# Side-chain requirements for a nanobody against a ribonuclease P protein

A phenylalanine on a helix, offering its ring beside the edge of a β-sheet, is the most distinctive residue of this site on the ribonuclease P protein component from Alcanivoracaceae. Around it lies a nonpolar patch bordered by arginines and lysines.

Target sequence: MSDTAPDFRFRRENRLLTPADFQRVFDQARYRAGSRHFLFLAIENPLAVHRLGLVIPRKRARRAVDRARVKRQLRESFRHRPDILRGLDVVVLLRGGLSDPDPAELRTEVDDLWDKLLAKRTRA

Starting nanobody (VHH) sequence: EVQLLESGGGEVQPGGSLRLSCAASGFTMSGIFMSWYRQAPGKQREWVSVILSEGVIDYAESVKGRFTISRDNAKNTLYLQMSSLRAEDTAVYYCVRHTLEFVGFTLLMDDYWGQGTLVTVKP

This is the structural model for those sequences.
Amino acid sequence: MSDTAPDFRFRRENRLLTPADFQRVFDQARYRAGSRHFLFLAIENPLAVHRLGLVIPRKRARRAVDRARVKRQLRESFRHRPDILRGLDVVVLLRGGLSDPDPAELRTEVDDLWDKLLAKRTRA
Amino acid sequence: EVQLLESGGGEVQPGGSLRLSCAASGFTMSGIFMSWYRQAPGKQREWVSVILSEGVIDYAESVKGRFTISRDNAKNTLYLQMSSLRAEDTAVYYCVRHTLEFVGFTLLMDDYWGQGTLVTVKP
């Protein structure tokens, strides 16, 4: 007896919760996809959920508001993909400075990265 | 007590090769985010490459295919193999250790910099 309507919430279970969670992804990242501003790293997890962690260099988002904006963009795109990301632990590294791009360009960049990442998972 | 000591810089002809080394002490490099950065005269510091773990490596577009980052965990040493060098590669190259602070589901990353080693590609 299950009603499996998609759950788009970003709950505690959808987050990498400890430094060790991050380290496992860093050590064993199976899928990688990169863009101008981001590097996505992912590994399979034994859970029925998808989990997100972020790596943000302070020098690439110096103000707290800039960090919050990036976190929000990544969180929003991630939480709306529960079915296709199920079973992945994903770390997103901010690798480019945010001085130029507008939010719509970042959103397109992030959406394209999810597609690239999942294409690599399908071939594995 | 953390130290990063770069070496291997020098003068080289266009098209030539150099290998930079960064000997680390005061911490174990294995599993630590390490990067190379460079700064050309009169320009801002520029990211060159990062190694996150064995097998997870990334490069700036300007150096892809010409530079290779690696490390020898037994020697606690980071390397940058540079080939097909060009005049625009002239810079002081820095080895960088990234310090991570866990805040929620985010690792905030700060840098500890070495002293740098000069690479000059002759005109």

Numbering runs sequentially along each chain and follows no antibody scheme. All structures and outcomes here are computed, and none has been confirmed by experiment.

The helical phenylalanine is target Phe26. In the starting model, the binder's CDR1 and CDR2 approach it, while CDR3 pairs its backbone with target residues 54 to 58. Each trial is compared with the reference, the best design up to that point, beginning with the starting nanobody.

## 1. Positions 33 and 58

The first trial changes phenylalanine 33 to leucine in CDR1 and aspartate 58 to glutamate in CDR2. The ring rests against target Phe26, and the aspartate forms a salt bridge with target Arg95. Where these substitutions are made, predicted affinity falls, and the reference stands.

The variant cannot be placed reliably on the target. A smaller hydrophobe may cover Phe26 less well, or a longer acid may misalign the salt bridge, but the trial cannot separate these possibilities.

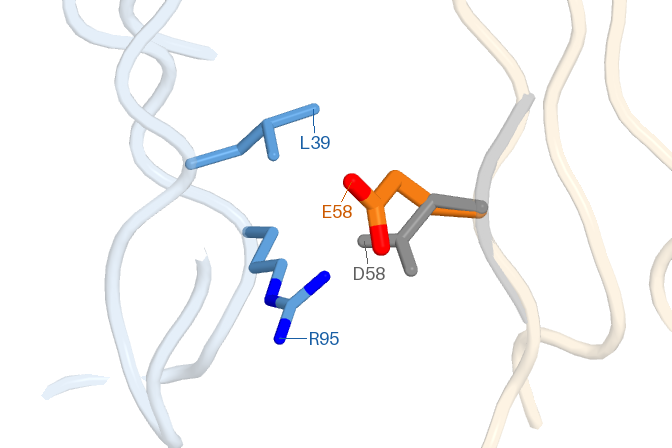
Aspartate 58 to glutamate, overlaid on the reference pose near target Leu39 and Arg95, with the old side chain gray, the new one orange and target residues blue. Only one of the repeated predictions is pictured each time, with dashes for its possible hydrogen bonds; a bond that most other predictions lack is treated as absent in the text.

## 2. Positions 99 and 111

In CDR3, threonine 99 to aspartate accompanies aspartate 111 to proline. The threonine has no persistent partner on the target, whereas Asp111 forms a salt bridge with target Lys59. The predicted effect on binding is a large improvement, and this variant becomes the reference.

Neither new residue engages the target consistently. Elsewhere, binder Trp47 meets target Gly96, binder Lys64 approaches the like-charged target Arg95, and binder Tyr37 loses its hydrogen bond to target Arg60. These contacts do not explain the gain; proline may restrain the base of the loop, although its effect is not isolated.

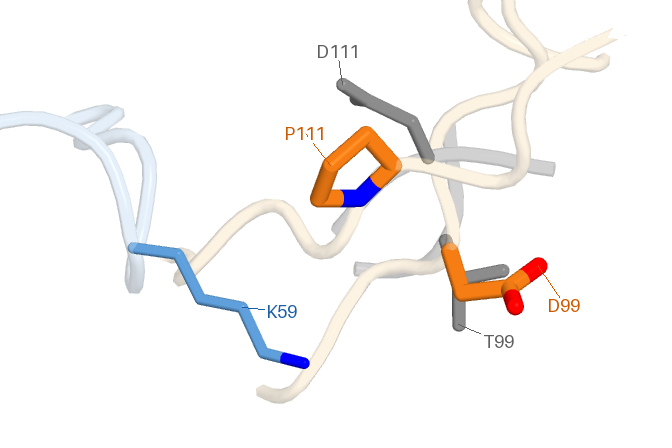
Aspartate 111 to proline and threonine 99 to aspartate, with target Lys59.

## 3. Positions 105 and 109

This trial combines phenylalanine 105 to isoleucine with methionine 109 to isoleucine, both in CDR3. Phe105 lies against target Phe10, Arg15, Leu52 and Leu54, and Met109 against target Val55 and Pro57; both also hydrogen-bond to the target backbone. The variant is predicted to be far less able to bind and is set aside.

No dependable arrangement of the complex emerges. Isoleucine branches close to the backbone and may fit poorly at either position, particularly where a flexible methionine lay.

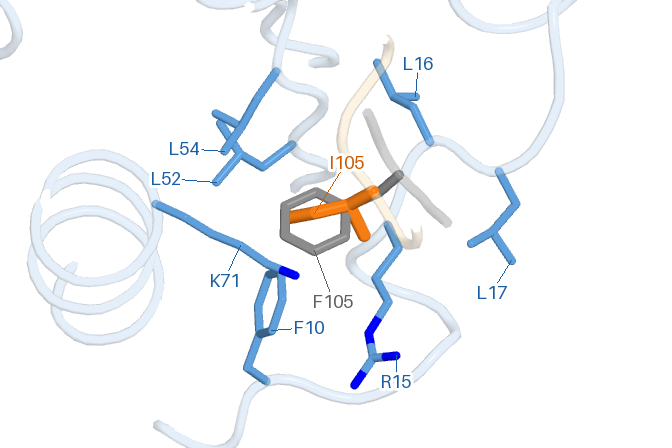
Phenylalanine 105 to isoleucine among target Phe10, Arg15, Leu52 and Leu54.

## 4. Positions 55 and 105

Glycine 55 to arginine alters a CDR2 residue with no lasting contact in this reference, while phenylalanine 105 to glycine removes the ring beside target Phe10 and Leu54. Following these substitutions, predicted binding is essentially unaltered, and the reference is retained.

The binder shifts, and its Trp47 and Lys64 leave target Gly96 and Arg95. The Arg55 backbone hydrogen-bonds to target Arg32, and Gly105 only grazes target Leu16 and Phe22. Unless the arginine compensates, the ring is dispensable, which casts suspicion on position 109 in trial 3.

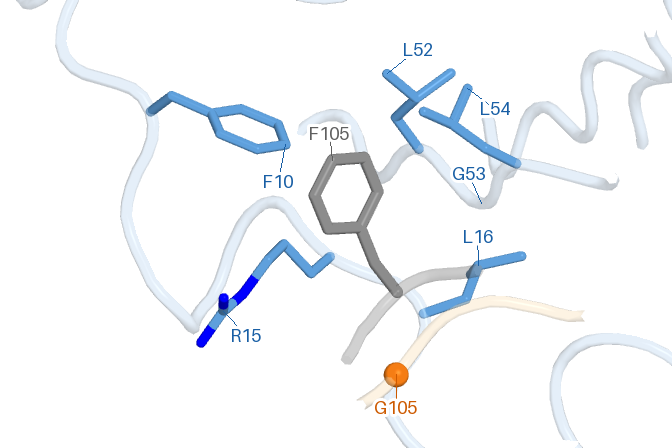
Phenylalanine 105 to glycine beside target Phe10, Arg15, Leu16 and Leu54.

## 5. Positions 33 and 57

Phenylalanine 33 to leucine returns, now with isoleucine 57 to lysine in CDR2. Phe33 touches target Phe26, and Ile57 has no regular partner. Where both substitutions are made, modelled affinity climbs, and both are carried forward.

Leu33 still meets Phe26, and the Lys57 backbone hydrogen-bonds to target Arg32. Because that bond uses the main chain, any help from lysine is probably indirect. Leucine appears acceptable at position 33, suggesting that Glu58 was the difficulty in trial 1, though the backgrounds differ.

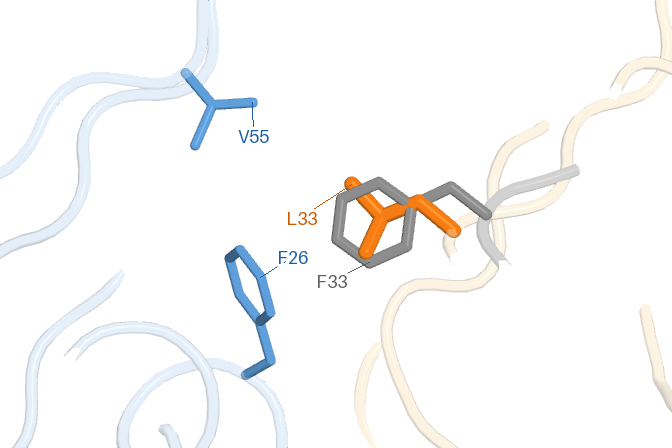
Phenylalanine 33 to leucine near target Phe26 and Val55.

## 6. Positions 99, 106 and 107

The CDR3 substitutions here are aspartate 99 to threonine, threonine 106 to glutamate and leucine 107 to phenylalanine. Asp99 makes no sustained contact, Thr106 touches target Leu54 and Ile56, and Leu107 sits among target Phe22, Phe26 and Val55. The computed verdict on binding is a probable improvement, giving a new reference.

Thr99 remains unengaged. Glu106 stays against Leu54 and forms salt bridges with target Lys71 and Arg75, while Phe107 keeps the leucine's contacts and reaches target Pro19. As the binder shifts, its Tyr37, Val56 and Leu100 gain target Gly96, Arg32 and Phe26, respectively; its Leu33 and Ser53 leave Phe26, and its Phe105 leaves target Phe10. Charge pairing and fuller coverage of the nonpolar patch are plausible reasons, but neither is isolated.

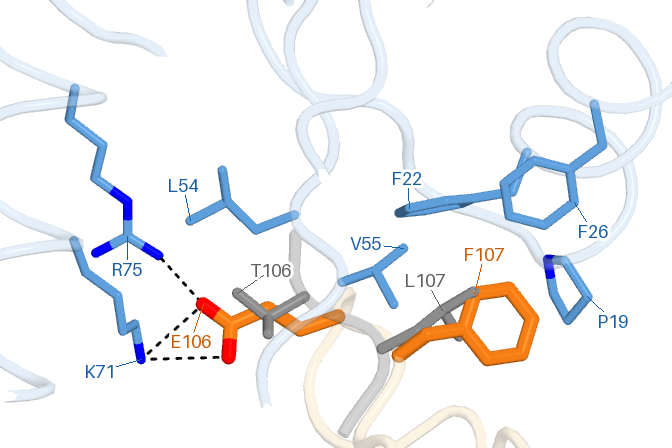
Leucine 107 to phenylalanine and threonine 106 to glutamate, with target Pro19, Phe22, Phe26, Lys71 and Arg75.

## 7. Positions 102 and 107

Phenylalanine 102 to valine is paired with phenylalanine 107 to tryptophan. Phe102, also in CDR3, covers target Leu17, Thr18, Pro19 and Phe22, sharing Pro19 and Phe22 with Phe107. This variant is expected to be much less able to bind, so the reference holds.

Its placement is too uncertain to assign contacts. Valine may be too short to cover the start of the target helix, tryptophan too bulky for the adjoining space, or both.

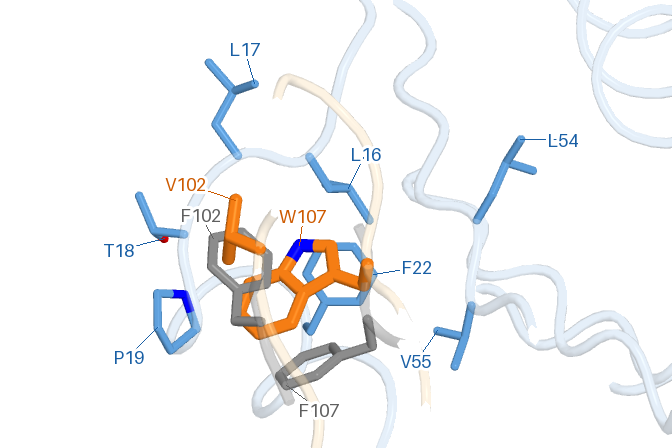
Phenylalanine 107 to tryptophan and phenylalanine 102 to valine, near target Leu17, Pro19, Phe22 and Val55.

## 8. Positions 55 and 102

This trial changes glycine 55 to tyrosine and phenylalanine 102 to isoleucine. The glycine only brushes target Arg32, while the ring spans target Leu17, Thr18, Pro19 and Phe22. Following these substitutions, predicted binding is sharply reduced, and neither is kept.

The model offers no trustworthy complex. Isoleucine preserves hydrophobicity without a flat face, so shape may matter at position 102, although tyrosine could also crowd CDR2.

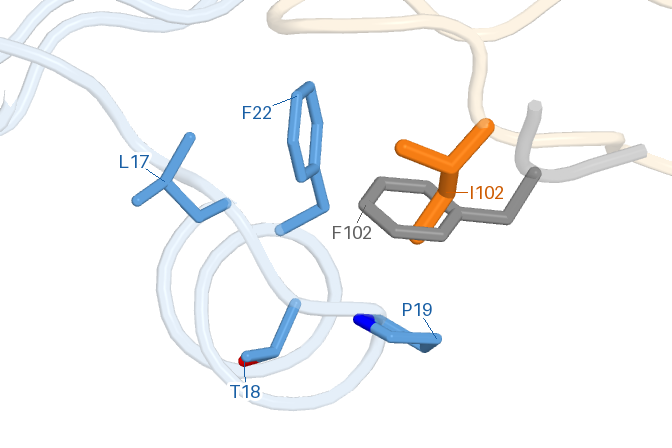
Phenylalanine 102 to isoleucine beside target Leu17, Thr18, Pro19 and Phe22.

## 9. Positions 52 and 56

In CDR2, leucine 52 to valine accompanies valine 56 to tryptophan. Binder Leu52 contacts target Phe26, and binder Val56 contacts target Arg32 and Leu41. Where this pair is introduced, computed affinity drops, leaving the reference in place.

Val52 only skims target Phe26 and Leu39. Trp56 keeps the valine's partners and adds Leu39, and binder Met109 gains target Arg95. The added contacts may fail to repay looser packing around Phe26, or the indole itself may fit awkwardly.

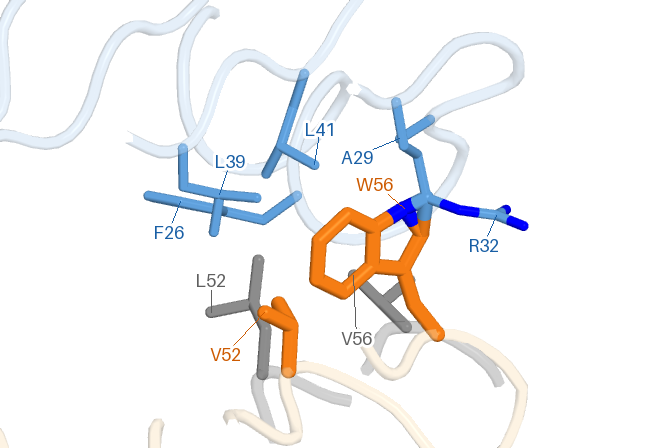
Valine 56 to tryptophan and leucine 52 to valine, with target Phe26, Arg32, Leu39 and Leu41.

## 10. Positions 102, 106 and 107

The substitutions are phenylalanine 102 to methionine, glutamate 106 to tyrosine and phenylalanine 107 to aspartate. The rings share target Pro19 and Phe22, and the glutamate pairs with target Lys71 and Arg75. The prediction for binding is a severe impairment, and the variant is discarded.

No binding geometry is well defined. Placing a carboxylate in a nonpolar patch is probably costly, but losing the ring at 102 or the charge at 106 could contribute.

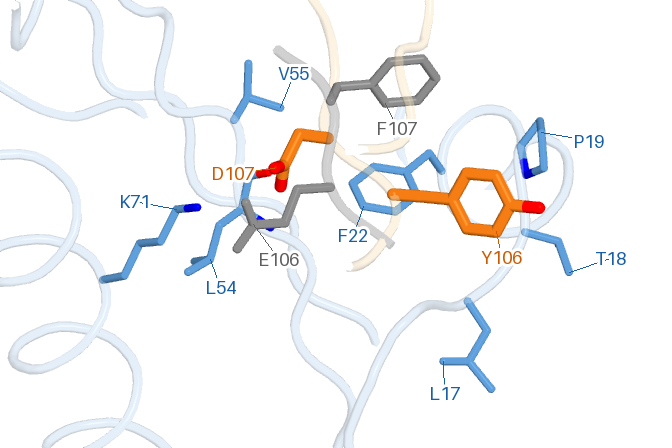
Phenylalanine 107 to aspartate and glutamate 106 to tyrosine, near target Pro19, Phe22, Leu54 and Lys71.

## 11. Positions 102 and 109

Phenylalanine 102 to leucine is combined with methionine 109 to leucine. Phe102 covers the region around target Pro19, and Met109 reaches target Val55, Pro57 and Leu93. The variant is predicted to leave the binder far less able to engage the target, and it is not adopted.

The position of the binder is unresolved. Both substitutions conserve nonpolar character, which suggests that at least one site also demands a particular length or shape.

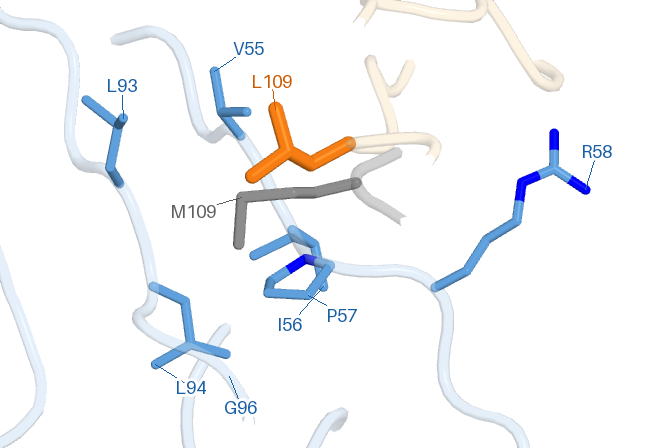
Methionine 109 to leucine among target Val55, Pro57 and Leu93.

## 12. Positions 108 and 109

Leucine 108 to glutamine and methionine 109 to histidine alter adjacent CDR3 residues. Leu108 lies along target Arg58, while Met109 supplements its nonpolar contacts with backbone hydrogen bonds to target Ile56 and Arg58. Following these substitutions, modelled binding is greatly reduced, and the reference is unchanged.

Neither new residue holds onto the target, and binder Asp110 loses both its packing and its salt bridge with Arg58. Polar side chains seem to release this stretch of the loop, backbone pairing included.

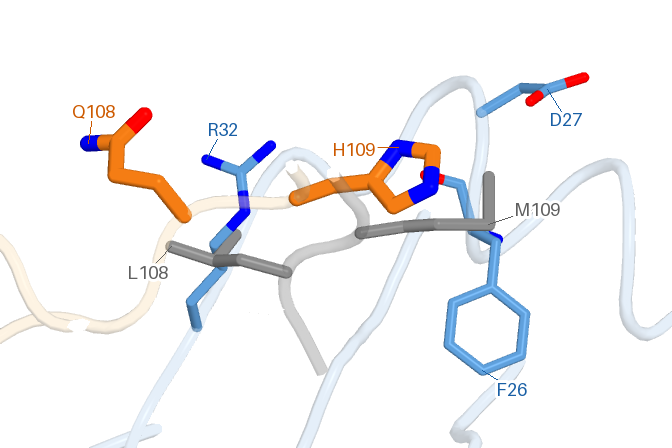
Methionine 109 to histidine and leucine 108 to glutamine, with the old binder overlaid on the new pose and target Phe26, Asp27 and Arg32 drawn.

## 13. Positions 107 and 110

This trial changes phenylalanine 107 to isoleucine and aspartate 110 to isoleucine. Phe107 occupies the patch around target Phe22 and Phe26, and Asp110 pairs with target Arg58. The expected effect on binding is a large impairment, so neither substitution is retained.

The modelled complex is too doubtful to interpret. Isoleucine cannot form the salt bridge at 110, and its branching may suit position 107 poorly; either could account for the loss.

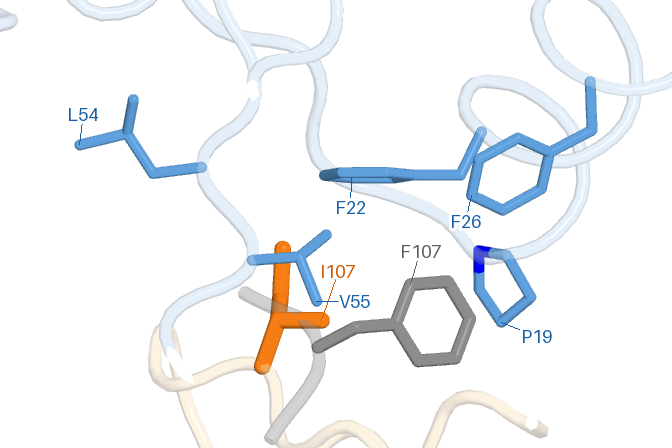
Phenylalanine 107 to isoleucine beside target Pro19, Phe22, Phe26 and Val55.

## 14. Positions 105 and 106

Phenylalanine 105 to glycine now accompanies glutamate 106 to threonine. In this reference Phe105 touches target Leu17, while Glu106 meets target Leu54, Lys71 and Arg75. The variant is predicted to be about as able to bind as the reference, which stays.

Gly105 lightly touches target Leu16 and Phe22, and Thr106 rests against target Leu54 and Ile56. The ring again appears dispensable, and threonine's packing may offset the missing salt bridges.

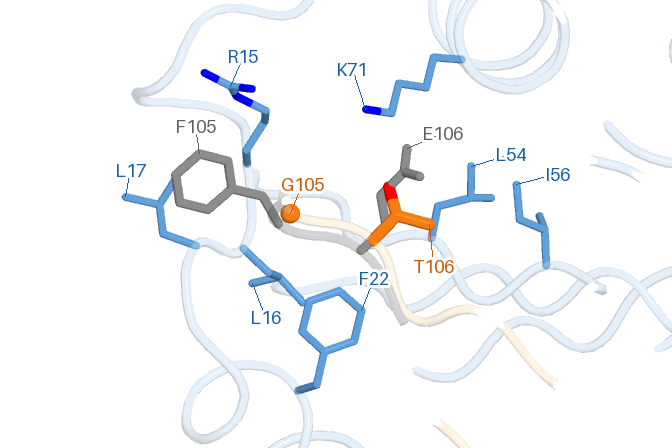
Glutamate 106 to threonine and phenylalanine 105 to glycine, with target Leu17, Leu54, Ile56 and Lys71.

## 15. Positions 105 and 107

Phenylalanine 105 to glycine is paired with phenylalanine 107 to leucine, replacing the rings at target Leu17 and at the Phe22 and Phe26 patch. Following these substitutions, computed binding is little altered, and the reference remains.

Gly105 again grazes target Leu16 and Phe22. Leu107 gives up target Pro19 but keeps Phe22, Phe26, Val55 and the backbone bonds to target Leu54 and Ile56. Leucine therefore seems sufficient here, and this trial and the preceding one leave the gain in trial 6 without a single identifiable cause.

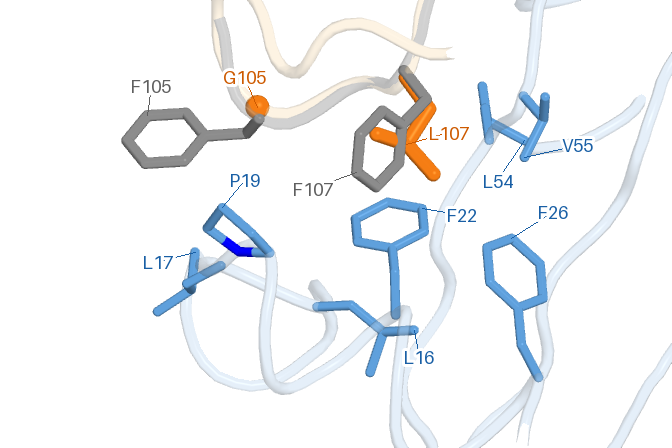
Phenylalanine 107 to leucine and phenylalanine 105 to glycine, near target Leu17, Pro19, Phe22 and Phe26.

## What the predictions favor

The best design overall is that of trial 6, predicted to bind far better than the start. It carries phenylalanine 33 to leucine, isoleucine 57 to lysine, threonine 106 to glutamate, leucine 107 to phenylalanine and aspartate 111 to proline.

Final sequence: EVQLLESGGGEVQPGGSLRLSCAASGFTMSGILMSWYRQAPGKQREWVSVILSEGVKDYAESVKGRFTISRDNAKNTLYLQMSSLRAEDTAVYYCVRHTLEFVGFEFLMDPYWGQGTLVTVKP

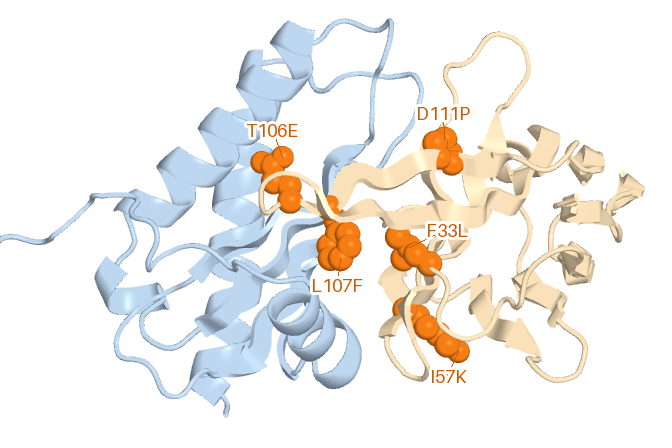
The final complex, with the target pale blue, the binder pale orange and side chains that differ from the start as orange spheres.

The predictions favor a CDR3 whose residues 107 and 109 pair with the target backbone while nonpolar side chains cover the neighboring surface. They prefer phenylalanine at 102 over target Pro19 and Phe22, phenylalanine or leucine at 107 against target Phe22 and Phe26, and methionine at 109 beside target Val55 and Pro57. Every variant replacing Phe102 or Met109 fares far worse, although each carries other substitutions too.

Around this core, the favored design matches the target's basic rim with acids: binder Asp58 meets Arg95, and binder Glu101 and Asp110 meet Arg58. Binder Leu52 and Leu100 help cover target Phe26. Position 106 accepts glutamate or threonine, position 105 tolerates glycine, and proline at 111 accompanies a large predicted gain without a lasting contact of its own.

With the caution that no substitution is tested alone, the predictions argue against removing the ring at 102, placing branched or polar residues at 109, putting aspartate, isoleucine or tryptophan at 107, disturbing the aspartates at 58 and 110, and trading leucine at 52 for added bulk at 56.